# Substitutions in an antibody Fv modelled against a DUF3088 protein

The target is a DUF3088 domain-containing protein from Vibrionaceae, possibly a single domain of it.

Target sequence: MKPILFVLKMPFQDEGESWICSHCALIEGAIQVNQSWEDHIDIRRIDFPKPRREVVELIGEDKQWLPVLILEDNVTLTDPIEIINYLASTFGGAKVHP

Starting Fv, with heavy (H:) and light (L:) chains each numbered sequentially: VH: QVQLVQSGAEVKKPGSSVKVSCKASGGIIMFYDISWVRQAPGQGLEWMGWIDGYDGKTNYAQKFQGRVIITADESSNTAYMELNSLKSEDTAVYYCAKIQHVVTIGKPPTPILYFDIWGQGTMVTVSS VL: DIVLTQTPLSLPVSLGDQASISCRSSQSLLNDNGDTGLHWYLQKPGQSPKLLIYKVSNRASGVPDRFSGSGSGTDFTLKISRVEAEDLGVYFCSQVDDGKSFTFGAGTKLELK

All structures and binding changes described here are computational predictions rather than laboratory measurements.

## H:Q100R

H:Gln100, in CDR-H3, rests against Val75 on a target strand. With arginine in its place, the candidate ranks level with the starting Fv, which remains the working design. H:Arg100 keeps that contact, hydrogen-bonds to the backbone of target Thr76 and forms a salt bridge with target Glu82. The cost of desolvating and ordering a long, charged side chain may offset these gains.

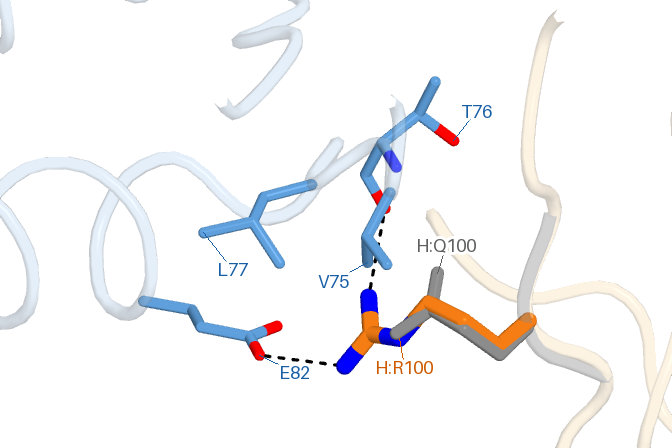
H:Q100R beside target Val75, Thr76, Leu77 and Glu82, with the old side chain gray, the new one orange and target residues blue. In every panel, a dashed line is a polar contact in that particular model; the text follows the consensus of the predictions, so the two can differ.

## L:L30V

L:Leu30, in CDR-L1, makes no lasting contact with the target. Shortening it to valine leaves predicted affinity essentially unchanged, and the substitution is not kept. L:Val30 also stays clear of the target, which probably explains the indifference.

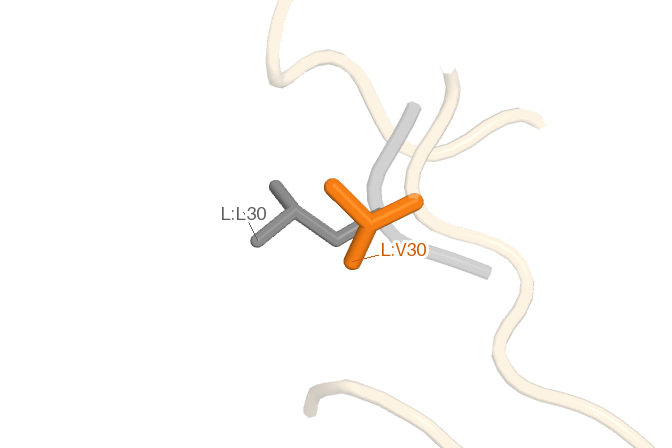
L:L30V, with no target residue near enough to be drawn.

## H:V103N

H:Val103, in CDR-H3, lies against target Ile70 and Asn74 and shares a main-chain hydrogen bond with the latter. Asparagine here is computed to be strongly unfavorable and is discarded. No reliable complex is predicted, so its contacts cannot be described. Valine is nonpolar and favors an extended backbone, and an amide may suit neither the hydrophobic contact nor the pairing with the target strand.

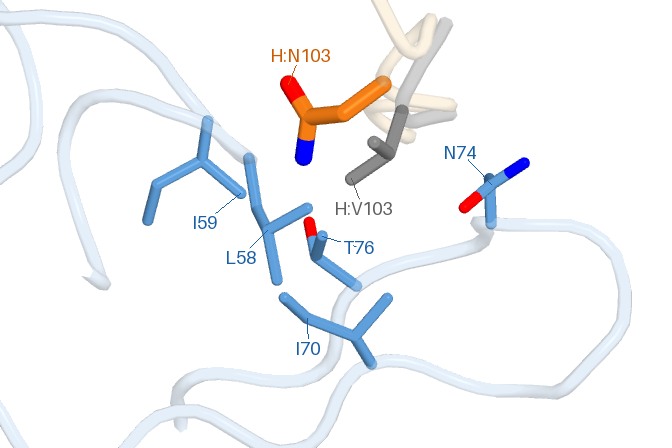
H:V103N with target Leu58, Ile59, Ile70, Asn74 and Thr76.

## H:V103Q

Glutamine, a longer amide, next replaces the same valine beside target Ile70 and Asn74. This candidate ranks far lower than the working design, so valine stays. The binding arrangement is again uncertain. Extra reach does not help, suggesting that the difficulty lies in polarity or the loss of β-branching.

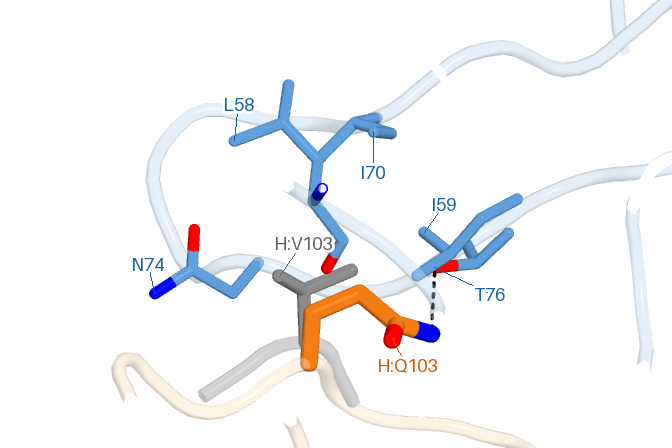
H:V103Q with target Leu58, Ile59, Ile70, Asn74 and Thr76.

## H:P109S

H:Pro109, in CDR-H3, sits against target Leu58, Ile59 and Gly60, where a helix gives way to a loop. Serine is neutral by the score and is not adopted. H:Ser109 has no persistent target contact, but H:Pro108 now meets Gly60. H:Lys98 also gains a salt bridge to target Glu82, while H:Asp116 comes close to that like charge. These rearrangements may roughly balance the lost packing.

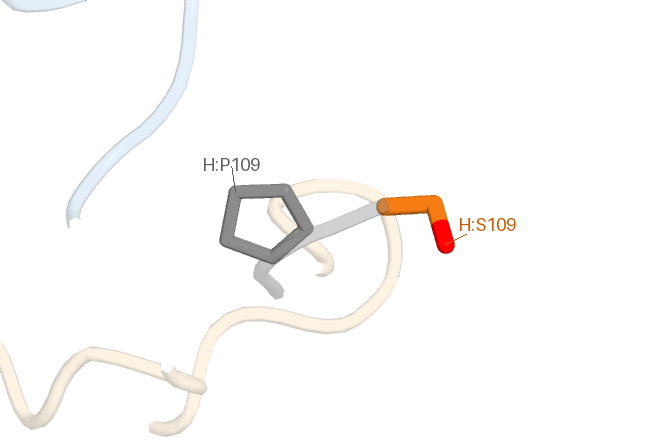
H:P109S, with the previous binder superposed on the new pose and no target residue within drawing range.

## H:F31L

H:Phe31, in CDR-H1, nestles among target His23, Thr78, Asp79 and Pro80, with a backbone hydrogen bond to Thr78. Predicted affinity decreases with leucine, and phenylalanine is retained. H:Leu31 preserves the hydrogen bond and still touches His23 and Asp79, but no longer packs against Thr78 or Pro80. Its shorter, forked side chain probably fills the site less completely.

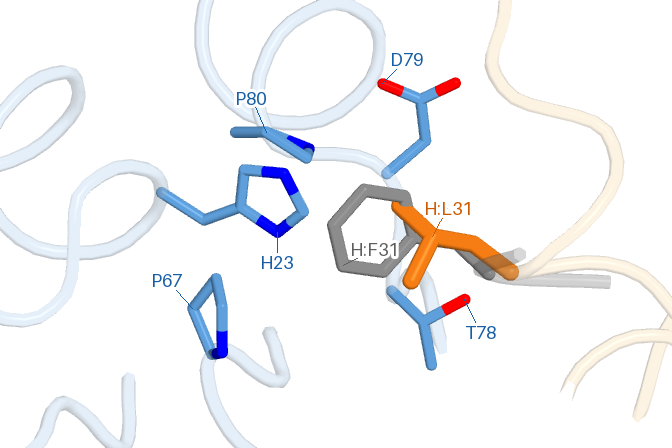
H:F31L among target His23, Pro67, Thr78, Asp79 and Pro80.

## H:Y54F

H:Tyr54, in CDR-H2, leans on Trp65 in a target loop. Removing its hydroxyl to give phenylalanine produces about the same ranking, and the working design is unchanged. H:Phe54 maintains the tryptophan contact, so the hydroxyl appears to contribute little.

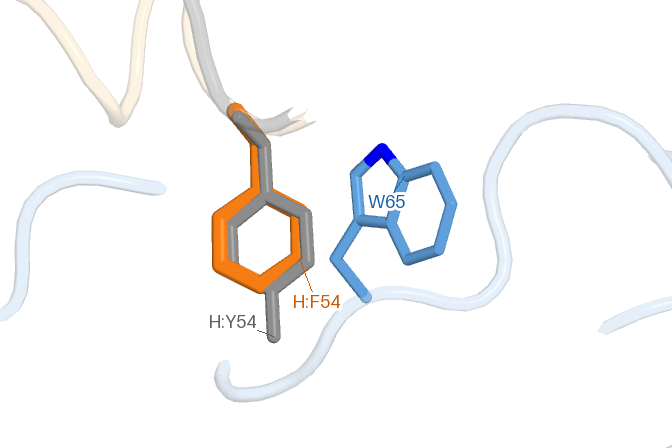
H:Y54F next to target Trp65.

## H:D33N

H:Asp33, in CDR-H1, forms a salt bridge with target Lys63, as does H:Asp52 in CDR-H2. The asparagine candidate is far inferior by the score and is dropped. Its placement on the target is too uncertain to interpret. Because asparagine is nearly the same size as aspartate, the likely cause is the loss of negative charge opposite the lysine.

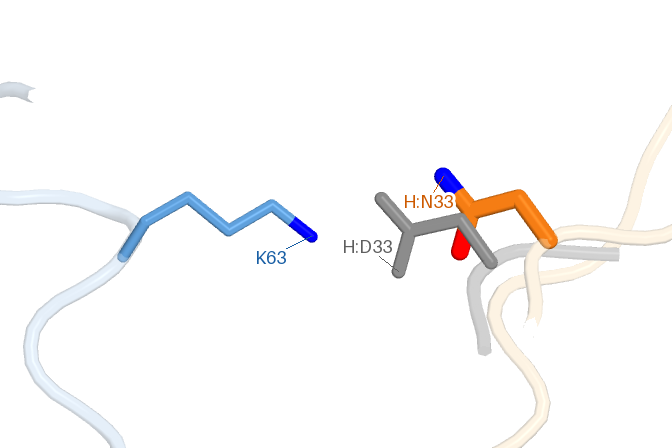
H:D33N opposite target Lys63.

## H:P111S

H:Pro111 lies in CDR-H3 and has no stable contact with the target. With serine at this position, the candidate ranks higher and becomes the working design. H:Ser111 makes no stable contact either, so direct interactions do not explain the gain. Releasing proline's backbone constraint may let the loop settle more comfortably.

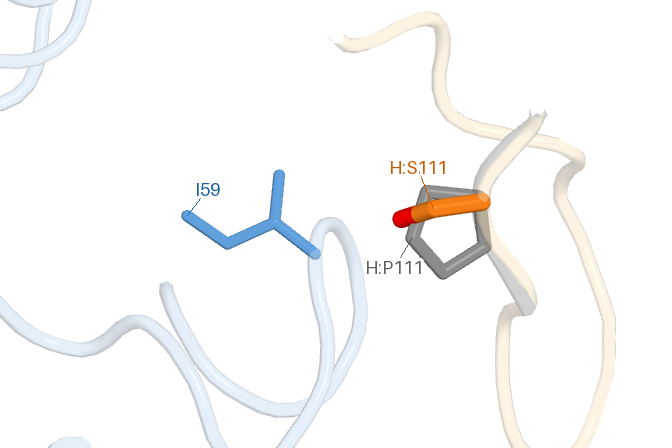
H:P111S in the vicinity of target Ile59.

## H:Y54H

In the design carrying H:P111S, histidine replaces the tyrosine that lies against target Trp65. Predicted affinity increases, and the substitution is carried forward. H:His54 packs against the same tryptophan, and no new partner accounts for the improvement. Since tyrosine and phenylalanine perform alike, the smaller, nitrogen-containing ring may fit the indole or its surroundings better.

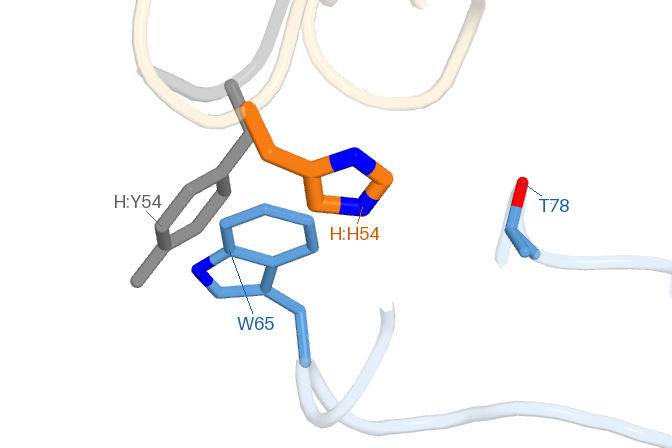
H:Y54H with target Trp65 and Thr78.

## L:K100H

L:Lys100, in CDR-L3, forms a salt bridge with target Asp62 in the starting model but only grazes it in the working design. Histidine is computed to make no appreciable difference, and lysine is kept. L:His100 has no consistent contact with the target. The interaction it removes is already marginal and probably contributes little.

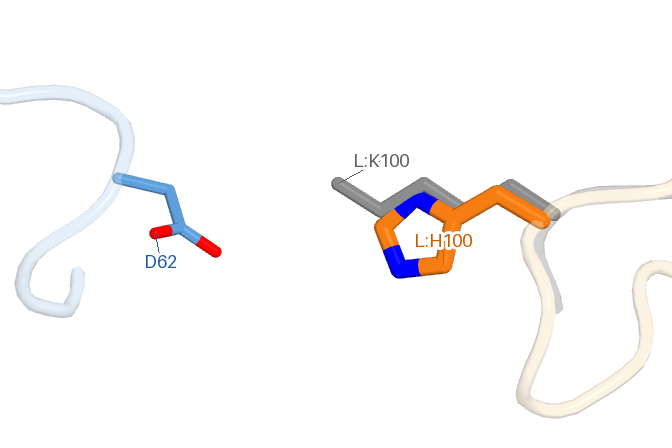
L:K100H near target Asp62.

## H:Y32F

H:Tyr32, in CDR-H1, both hydrogen-bonds to and packs against target Asp79. The phenylalanine candidate ranks worse and is set aside. H:Phe32 only brushes the aspartate, and H:Ile28 also loses its packing there, although the salt bridge between H:Lys98 and target Glu82 appears. The tyrosine hydroxyl likely helps hold CDR-H1 against this acidic residue.

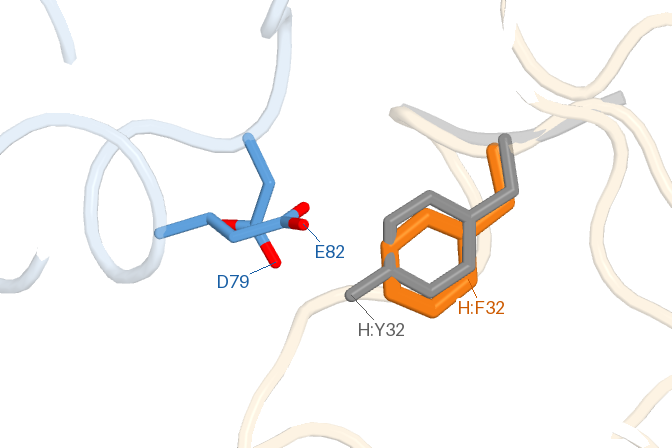
H:Y32F with target Asp79 and Glu82.

## H:P109F

The proline that meets target Leu58, Ile59 and Gly60 is now exchanged for phenylalanine. This substitution is computed to be unfavorable, and proline remains. H:Phe109 touches Ile59 and Gly60 but loses Leu58. Serine gives up all of these contacts without penalty in the starting Fv, so the cost more plausibly comes from accommodating a bulky ring than from lost packing alone.

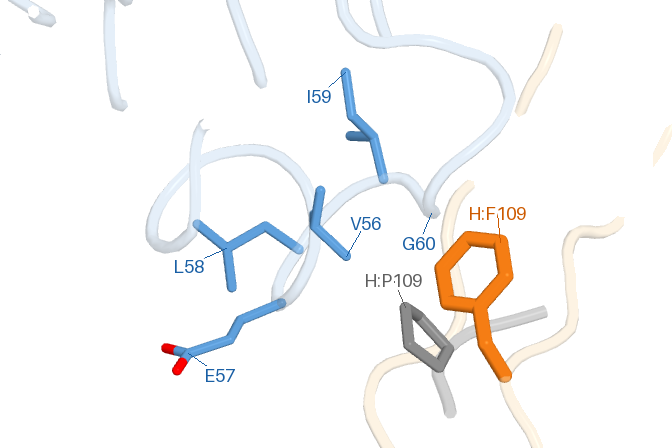
H:P109F alongside target Val56, Glu57, Leu58, Ile59 and Gly60.

## H:F31M

Methionine replaces H:Phe31, which contacts target His23, Thr78, Asp79 and Pro80. The candidate is superior by the score and takes over as the working design. H:Met31 retains all these contacts, including the backbone hydrogen bond to Thr78. In addition, H:Ile28 reaches target Pro80, and H:Lys98 pairs with target Glu82.

A flexible, unbranched side chain may cover the surface that leucine misses while letting CDR-H1 seat more closely than phenylalanine does. The salt bridge alone is a doubtful explanation, because it also appears with H:P109S and H:Y32F, neither of which ranks higher.

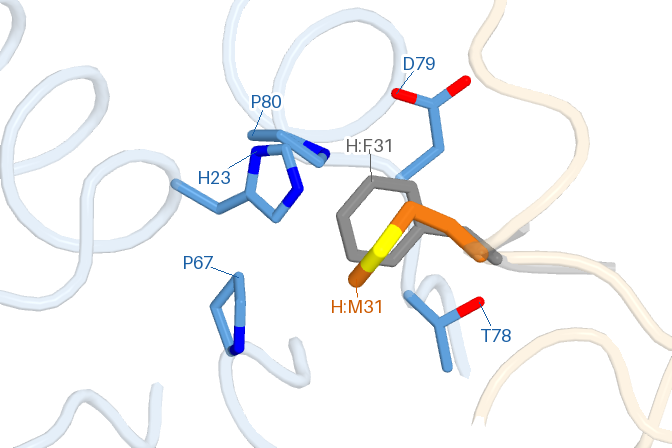
H:F31M among target His23, Pro67, Thr78, Asp79 and Pro80.

## H:V103D

In the working design, H:Val103 lies against target Ile59 and Asn74 and retains its main-chain hydrogen bond to Asn74. With aspartate, predicted affinity decreases sharply, and the candidate is rejected. As with both amides, no dependable pose emerges. The shared pattern suggests that polar side chains suit this partly hydrophobic site poorly, and a charge may be especially costly to bury.

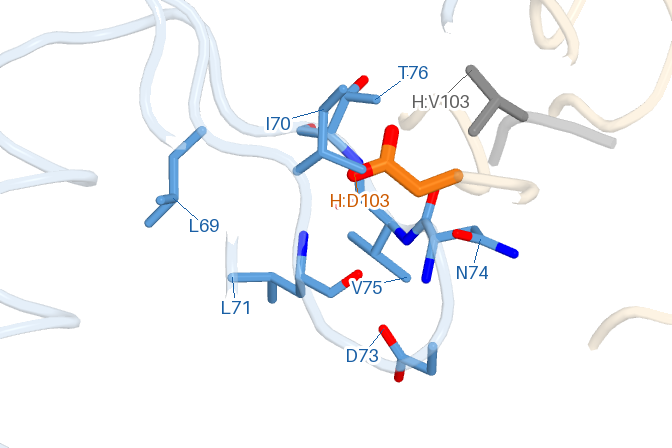
H:V103D superposed on the earlier design's pose, with target Leu69, Ile70, Leu71, Asp73, Asn74, Val75 and Thr76.

## Resulting design

The best design combines H:P111S, H:Y54H and H:F31M with an unchanged light chain. It ranks far higher than the starting Fv, and its interface is predicted with confidence.

Final sequence: VH: QVQLVQSGAEVKKPGSSVKVSCKASGGIIMMYDISWVRQAPGQGLEWMGWIDGHDGKTNYAQKFQGRVIITADESSNTAYMELNSLKSEDTAVYYCAKIQHVVTIGKPPTSILYFDIWGQGTMVTVSS VL: DIVLTQTPLSLPVSLGDQASISCRSSQSLLNDNGDTGLHWYLQKPGQSPKLLIYKVSNRASGVPDRFSGSGSGTDFTLKISRVEAEDLGVYFCSQVDDGKSFTFGAGTKLELK

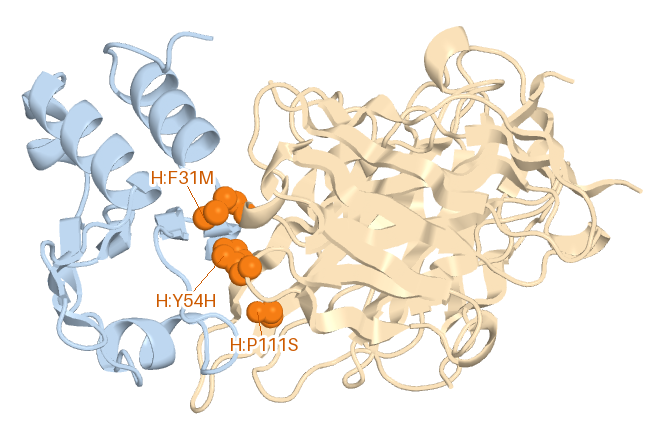
The whole final complex, with the target pale blue, the binder pale orange and side chains that differ from the start shown as orange spheres.

## What the predictions favor against this target

The heavy chain carries the modelled interface. CDR-H3 runs along the target strand from Asn74 to Thr76, held by main-chain hydrogen bonds from H:His101 and H:Val103 and by packing from H:Gln100 and H:Val102. The predictions favor compact, nonpolar valine at H:103, where asparagine, glutamine and aspartate are all heavily penalized. Further along the loop, they favor serine over proline at H:111, and proline or a small residue over a bulky aromatic at H:109.

Around target His23 and Thr78 to Pro80, the preference is for a long, adaptable hydrophobic residue at H:31, with methionine above phenylalanine and leucine below it. Target Asp79 is best served by keeping the hydrogen-bonding hydroxyl of H:Tyr32. Target Lys63 calls for a negative charge at H:33, alongside H:Asp52, and target Trp65 pairs best with histidine among the rings tried at H:54.

An added salt bridge from H:100 brings no predicted benefit, nor do the substitutions tried at L:30 and L:100. The changes most to be avoided are a polar side chain at H:103 and the loss of charge at H:33.